Substitutions in an antibody Fv against a DUF771 domain-containing protein

Target, a DUF771 domain-containing protein from Paenibacillaceae: MEERTEFKIIIDPKYIRQLIEDETRRLLQDKGPGMWWDLKRLEAETCRKRDWLLENVLLNPAFKEQMQFITNNCEGGRWMFRGLEMQRFLDEHFHDLNRPR

Starting Fv: VH: QVQLQQSGPELVKPGASVKISCKASGYTSTNFESNWVKQRPGQGLEWIGRINLGDGKTNYSEKFKGKATLTADKSSSTAYMHLSSLTSVDSAVYFCARRQIGDEDDDFKYYWGQGTSVTVSS VL: DILLTQSPAILSVSPGERVSLSCRASQSVGMRLHWYQQRTNGSPRPLIKYLGYLESGIPSRFSGSGSGTDFTLNINSVESEDIADYFCQQYVGPTYTFGAGTKLELK

This is the structural model for those sequences.
């Protein structure tokens, strides 16, 4: 005589999405990029030195509009960056910036 | 320490061609951009063009298109500039200058050759 | 092509004077403005890159400033070894342009 127990679990897709978003937000808060970066932070995050970053990112004409938003557009002063926006930019352009030659 | 050695002085007649060489020594990295610059006596510097020694791609100043042709031999770390149809305005000192373009050192150092004198006389 | 205009063409100075050499671009070059020194019969020597960053081994009496189209090379206290031609150079790719230079000489 076999005993069967059946359970039906109904999962709301909006609840799962919200749970993922909440957990993602929590993890990002714990390891967030910070609001403002200086040039040393940018060097650390990219493993690139000043001259490379100036030539390929900060002063690159292809990125002029993005850099106007992301940076304080300093000329001869202290560089400051929007940390979250810079991280987003670097993720989007990883392959363009690190193409093997 | 990197050193750039250019070929020796050239004395040529109008209408002739010359080929100037620029060889790097004391260096083992594979990727350089080689630039060429003209300087007439008592005058400023004029950029001619550049060549990437890794892939052979070139860019030229509009003024020197048709006058200069840049080539390279990666195995010998030598860049070449060919100047054609020479006239008296082509008499000048020609410099090569190299910048490392690889990933191993982000400190963009420029190295300059000693210059090659080209004199065009009838 | 972007034109670079340097002034004055010739500058006569005494040792210890503070001098300023001007470079004006025909259109904005941002921070892509560099300075070179060339002594008589010498090759060009890099001085300053990206507007204001001194090259290694360059004395701190040299400095660069400016923005966009107007740039200045300063020598705080001129020494006899500073007698040379000075060129500005731009790279807003793919082409390079040099100014005609300023000759610095002793009075």
């Amino acid at each position: 005589m076999e005993e069967r127990t059946e359970f039906k679990i109904i999962i709301d897709p909006k609840y799962i999405r919200q749970l993922i978003e909440d957990e993602t937000r929590r993890l990002l808060q714990d390891k967030g990029p910070g609001m403002w970066w200086d040039l040393k932070r940018l060097e650390a995050e990219t493993c690139r030195k000043r001259d490379w970053l100036l030539e390929n990112v900060l002063l690159n004409p292809a990125f002029k509009e993005q850099m106007q938003f992301i940076t304080n557009n300093c000329e001869g002063g202290r560089w400051m960056f929007r940390g979250l926006e810079m991280q987003r930019f670097l993720d989007e352009h990883f392959h363009d910036l690190n193409r093997p030659r | 320490q990197v050193q750039l050695q250019q070929s020796g002085p050239e004395l040529v007649k109008p209408g002739a061609s010359v080929k100037i060489s620029c060889k790097a020594s004391g260096y083992t990295s594979t990727n350089f951009e080689s630039n060429w610059v003209k300087q007439r006596p008592g005058q400023g510097l004029e950029w001619i063009g550049r060549i990437n020694l890794g892939d052979g791609k070139t860019n030229y100043s509009e003024k020197f298109k048709g006058k200069a042709t840049l080539t390279a031999d990666k195995s010998s770390s030598t860049a070449y500039m060919h100047l054609s149809s020479l006239t008296s305005v082509d008499s000048a000192v020609y410099f090569c200058a190299r910048r490392q373009i690889g990933d191993e050192d982000d400190d963009f150092k420029y190295y300059w050759g000693q210059g090659t004198s080209v004199t065009v006389s009838s | 092509d972007i034109l670079l205009t340097q002034s004055p063409a010739i500058l006569s100075v005494s040792p210890g004077e503070r001098v300023s050499l001007s470079c004006r671009a025909s259109q904005s070059v941002g921070m892509r403005l560099h300075w070179y020194q060339q002594r008589t019969n010498g090759s060009p020597r890099p001085l300053i890159k990206y507007l204001g960053y001194l090259e290694s081994g360059i004395p701190s009496r040299f400095s660069g400033s400016g923005s966009g189209t107007d740039f200045t090379l300063n020598i705080n206290s001129v020494e006899s070894e500073d007698i040379a031609d000075y060129f500005c150079q731009q790279y807003v790719g793919p082409t390079y342009t040099f100014g005609a230079g300023t000759k610095l000489e002793l009075k």

The site centered on a helical stretch of the target bearing R50, D51, W52, L54, E55 and L59, flanked by loop residues including R48, K49, C74 and W79. CDR-H3, CDR-L1 and CDR-L2 supplied most of the starting contacts. Binder residues are marked VH or VL and numbered sequentially along each chain. All structures and binding effects here are model predictions, and experiments might show otherwise.

Each variant was built on the incumbent, the best design so far. The first, VL K49W, replaced a framework lysine that formed a salt bridge with target D51 and lay near target R50. It was predicted to bind much more weakly and could not be placed reliably on the target. Tryptophan probably suffered from both its bulk and its inability to pair with the aspartate.

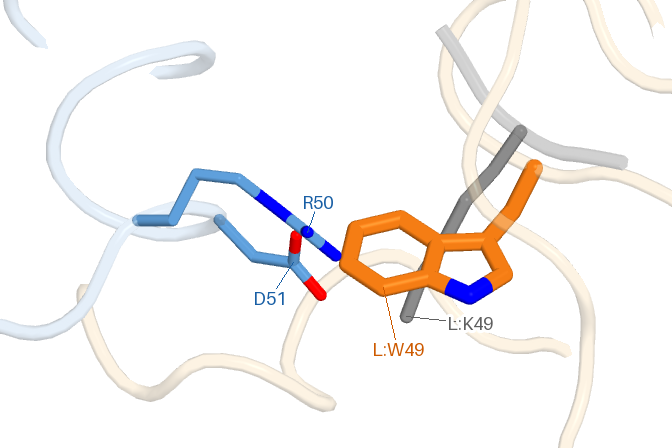
VL K49W overlaid on the earlier pose near target R50 and D51, with the old side chain gray, the new one orange and target residues blue. In every panel, a dashed line is a polar contact in that particular model; the description keeps to bonds found in a majority of the models.

VH R99T/D106K/F108N altered CDR-H3, where VH R99 grazed target E55 and VH F108 lay against target D51, W52 and E55. VH D106 formed a salt bridge with target R48 and a hydrogen bond to the target K49 backbone. The variant came out far behind in the prediction, with no dependable binding orientation. A lysine facing those basic residues may have been repelled, though no substitution was tested alone.

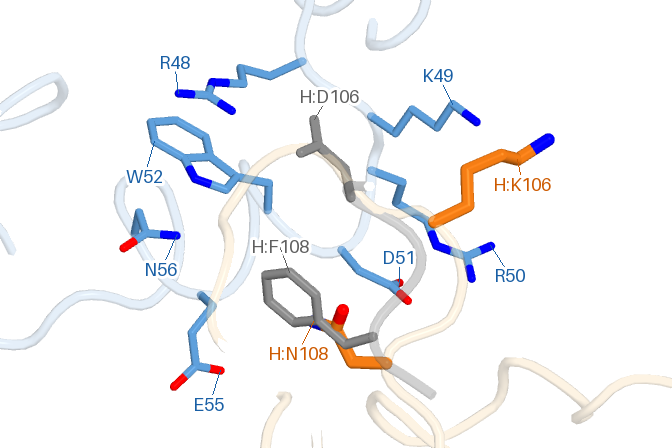
VH D106K/F108N overlaid on the earlier pose near target R48, K49, D51, W52 and E55.

VL G30Y enlarged a CDR-L1 glycine that only brushed target E75. Predicted binding was essentially unchanged. The tyrosine reached target P61 and K64, and VL Y53 gained a hydrogen bond to target W79, but the VL G68 backbone lost its bond to target E75. Gains and losses may have canceled.

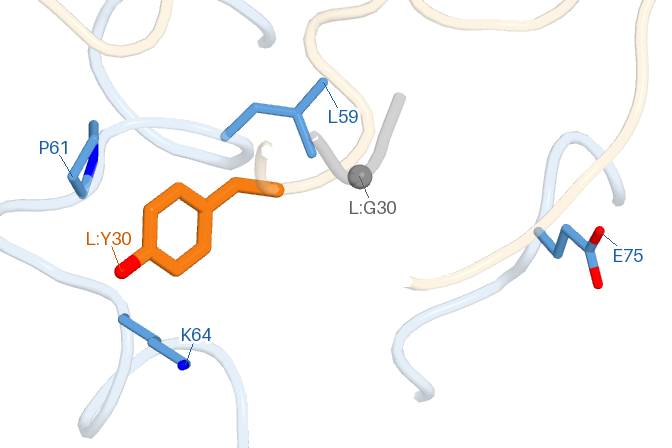
VL G30Y with target L59, P61, K64 and E75.

The next variant joined VH D107L/F108I to VL Y53R. VH D107 sat near the like-charged target D51, VH F108 covered target D51, W52 and E55, and VL Y53 rested on target R50 and L54. The combination was predicted to bind far more weakly, and its placement was uncertain. Setting an arginine against target R50 was one plausible cause among the three changes.

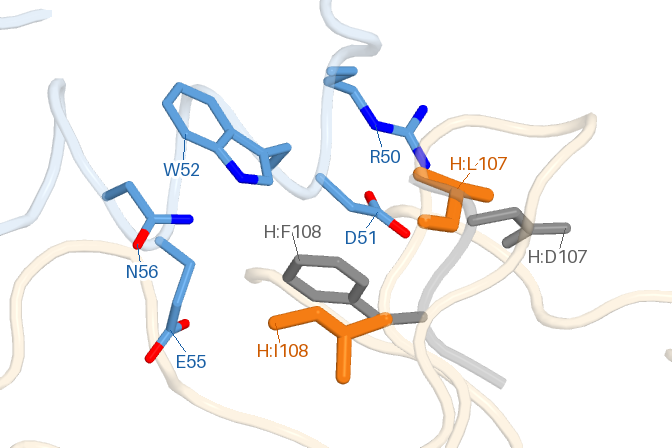
VH D107L/F108I overlaid on the earlier pose near target R50, D51, W52 and E55.

VL G52Y added a ring at a CDR-L2 position with no consistent target contact. It came out ahead in the prediction and became the incumbent. The tyrosine settled against target C74 and G77, and VL M31 also reached that cysteine. The ring probably covered loop surface that glycine had left exposed.

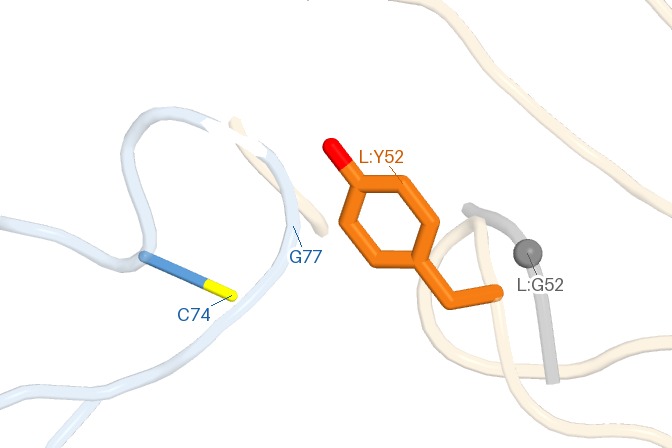
VL G52Y with target C74 and G77.

VL Y50N replaced a tyrosine that lay across target D51, L54, E55 and L59 and hydrogen-bonded to the glutamate. Much weaker binding was predicted, and no convincing complex emerged. Asparagine can form hydrogen bonds, but it was probably too short and polar to cover the leucines.

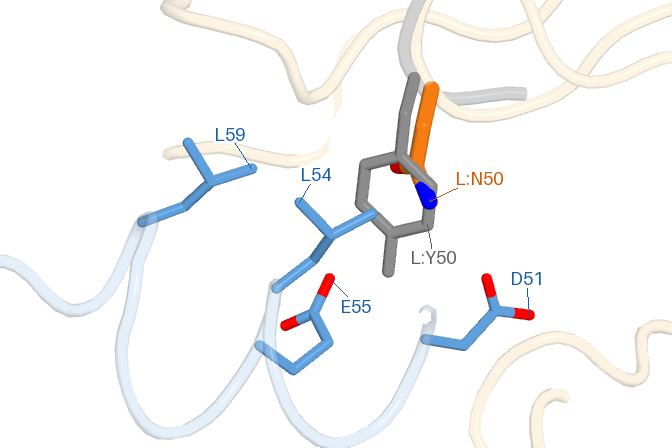
VL Y50N overlaid on the earlier pose near target D51, L54, E55 and L59.

VL Y50M exchanged the same tyrosine for a flexible hydrophobic side chain. This variant also fell far behind in the prediction, without a reliable orientation. Together, the two results suggested that the position needed both a broad ring for the leucines and a hydroxyl for target E55.

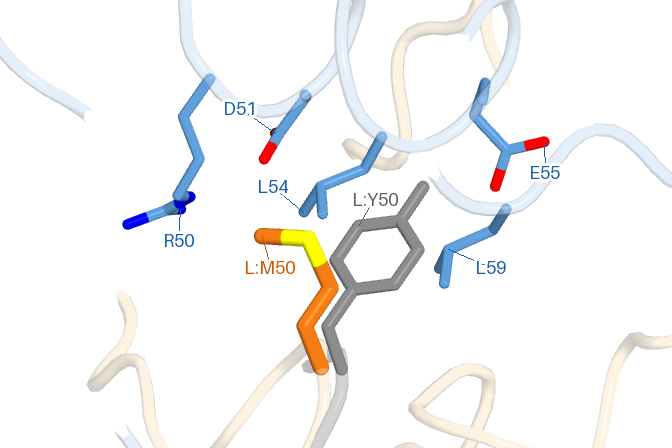
VL Y50M overlaid on the earlier pose near target R50, D51, L54, E55 and L59.

VH G102P/E104P with VL G30Q changed three residues that had no persistent contact in the incumbent. The variant was predicted to bind more tightly and was carried forward. The Fv shifted on the target, bringing VH P102 against target D51 and E55. VH P104 met target R48 and W52 and made a backbone hydrogen bond with target K49, while VL Q30 grazed target L59.

In this arrangement, VH D107 gained a salt bridge with target R50 and hydrogen bonds to the backbone of target R50 and D51. VH R99 and D106 lost their salt bridges, and the latter its backbone bond. The prolines may have stiffened CDR-H3 in a complementary shape, although the gain belonged to the whole set.

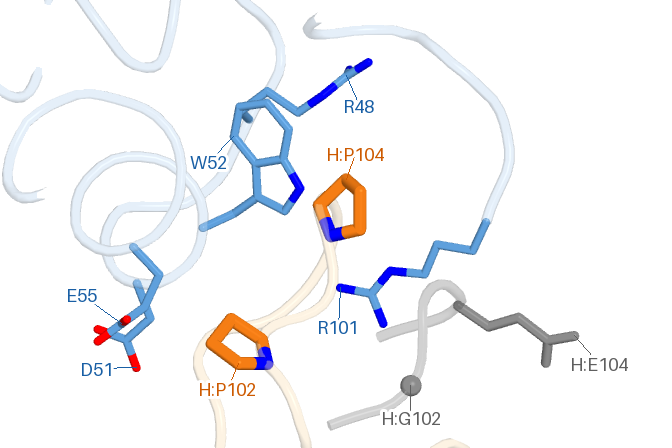
VH G102P/E104P, with the old binder overlaid on the new pose, near target R48, D51, W52 and E55.

VH S34A/D106S/F108S followed. VH S34 in CDR-H1 had no regular target contact, VH D106 now only brushed target K49, and VH F108 touched target D51 and hydrogen-bonded to it through the backbone. This set came out ahead in the prediction and became the incumbent. VH S108 kept the backbone bond without the ring's packing, and the other two positions made no new contacts. The phenyl ring was apparently dispensable in the shifted pose, but the contacts did not explain the gain.

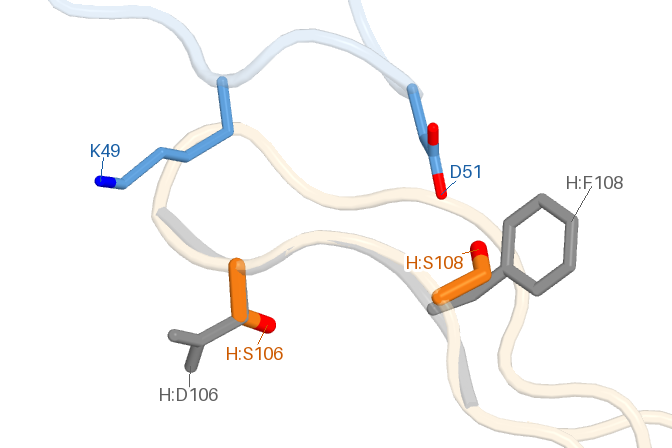
VH D106S/F108S with target K49 and D51.

VL Y53V shortened a residue that lay against target R50 and hydrogen-bonded to target W79. The result was predicted to bind much more weakly. Valine still touched the arginine but lost the hydrogen bond, and VL Q30 slipped from target L59. A new bond from VH S108 to target D51 did not compensate, suggesting that the tyrosine's reach and hydroxyl mattered.

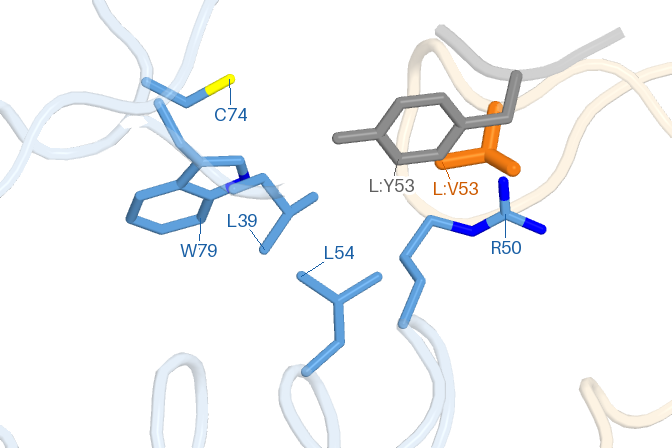
VL Y53V with target L39, R50, L54, C74 and W79.

VH P102R/S106R was combined with VL Y52D. VH P102 rested on target D51, W52 and E55, VH S106 skimmed target K49, and VL Y52 covered target C74 and G77. The prediction put this variant far behind and left its position unresolved. Losing the proline and tyrosine packing, or placing arginine beside target K49, could each have contributed.

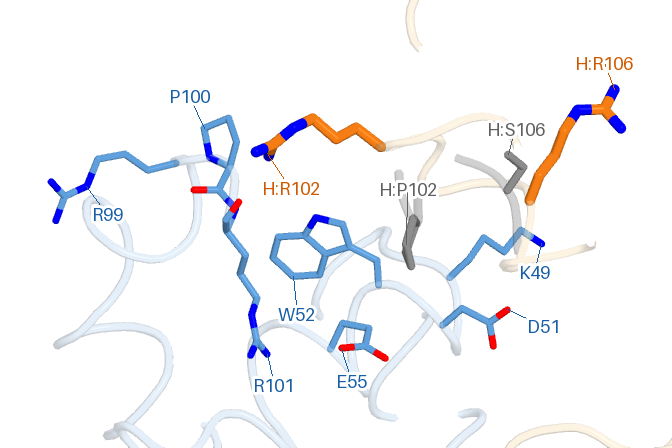
VH P102R/S106R overlaid on the earlier pose near target K49, D51, W52 and E55.

VL V29I slightly enlarged a CDR-L1 residue with no lasting target contact. It came out level in the prediction and was not kept. Isoleucine likewise stayed clear of the target, which probably explained the indifference.

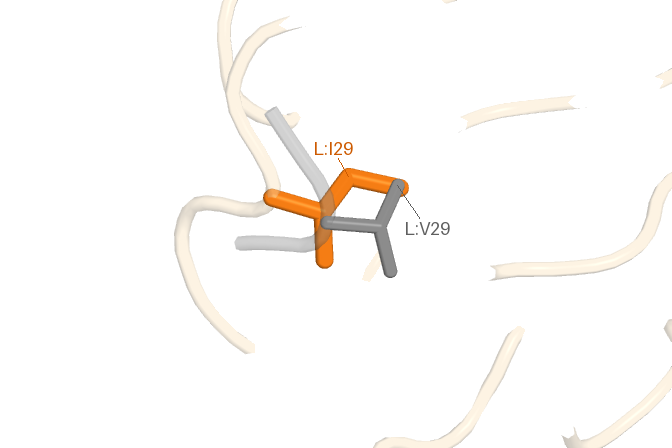
VL V29I, with no target residue close enough to be drawn.

VL Q30Y/R32Y/Y50S changed three residues touching target L59. VL R32 also formed a salt bridge with target E55, to which VL Y50 was hydrogen-bonded. The variant was predicted to bind far more weakly. VL Y30 reached target K64 and VL Y32 preserved the arginine's hydrogen bond to the target L59 backbone, but VL S50 merely grazed target L54. Both polar links to target E55 disappeared, and the earlier results at VL 50 made losing that tyrosine a likely contributor.

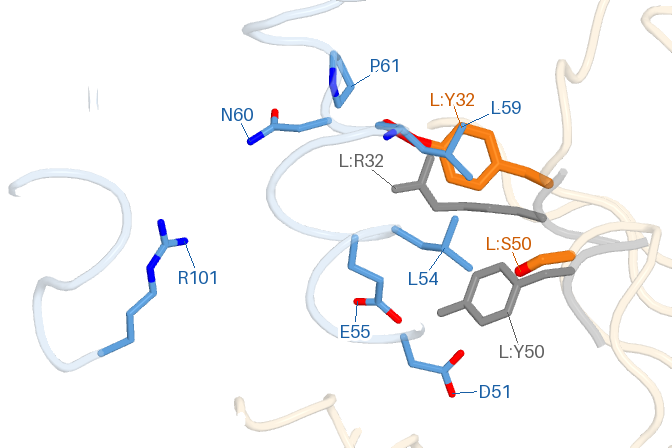
VL R32Y/Y50S with target D51, L54, E55 and L59.

In VL M31E/Y91T/T95V, the original methionine lay against target L59, C74 and W79. In CDR-L3, VL Y91 brushed target E55 and VL T95 made no stable contact. This variant came out far behind in the prediction. The glutamate retained only target L59, and neither new CDR-L3 residue engaged the target. A charge on this hydrophobic patch was a plausible cause, though it was not isolated.

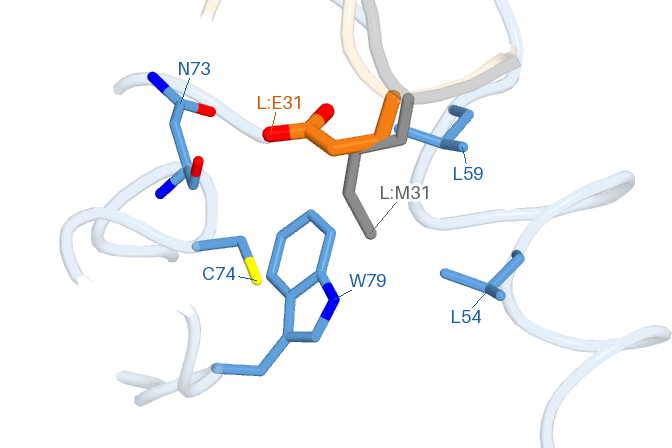
VL M31E with target L54, L59, C74 and W79.

VH D103S replaced an aspartate that had initially paired with target R48 but now only skimmed target W52. Predicted binding stayed about the same, and the incumbent stood. Serine lightly touched target K49 and W52, suggesting that the charge mattered little in this pose.

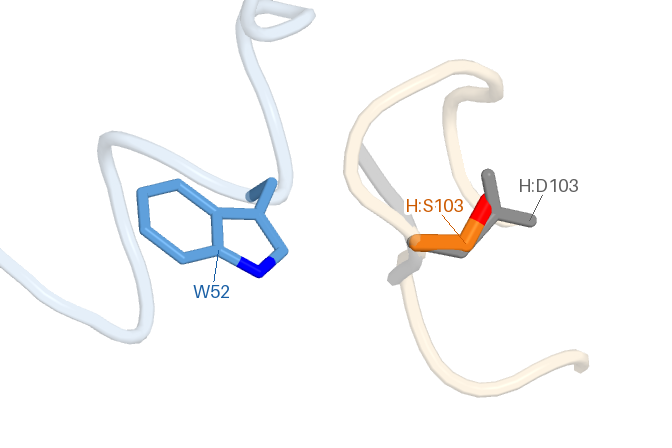
VH D103S with target W52.

The best design overall carried VH S34A/G102P/E104P/D106S/F108S and VL G30Q/G52Y. It came out far ahead of the starting Fv in the prediction, with moderate confidence in the modeled interface.

Final Fv: VH: QVQLQQSGPELVKPGASVKISCKASGYTSTNFEANWVKQRPGQGLEWIGRINLGDGKTNYSEKFKGKATLTADKSSSTAYMHLSSLTSVDSAVYFCARRQIPDPDSDSKYYWGQGTSVTVSS VL: DILLTQSPAILSVSPGERVSLSCRASQSVQMRLHWYQQRTNGSPRPLIKYLYYLESGIPSRFSGSGSGTDFTLNINSVESEDIADYFCQQYVGPTYTFGAGTKLELK

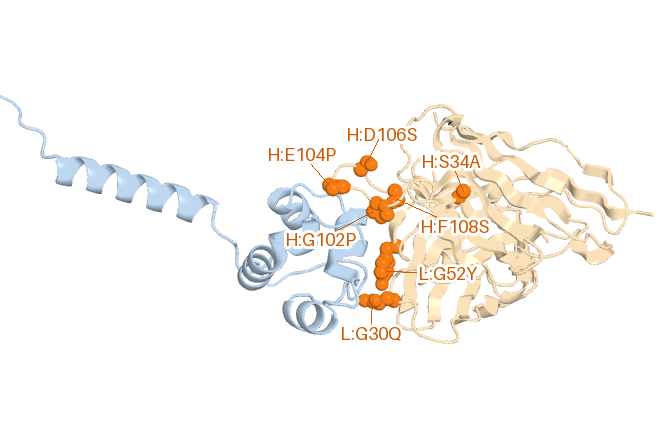
The final complex, with the target pale blue, the binder pale orange and side chains that differ from the start as orange spheres.

The predictions favored tyrosines in CDR-L2: VL Y50 across target L54, E55 and L59, VL Y52 on target C74 and G77, and VL Y53 between target R50 and W79. They also favored keeping VL K49 paired with target D51. With less direct evidence, they supported hydrophobic VL M31 against target L59 and W79, and basic VL R32 beside target E55.

In CDR-H3, the favored arrangement had prolines at VH 102 and 104 around target W52, aspartate at VH 107 against target R50, and small residues at VH 106 and 108, though these were tested only in combinations. The predictions argued against replacing the CDR-L2 tyrosines with smaller or charged residues and, more tentatively, against a positive charge at VH 106 or a negative one at VL 31.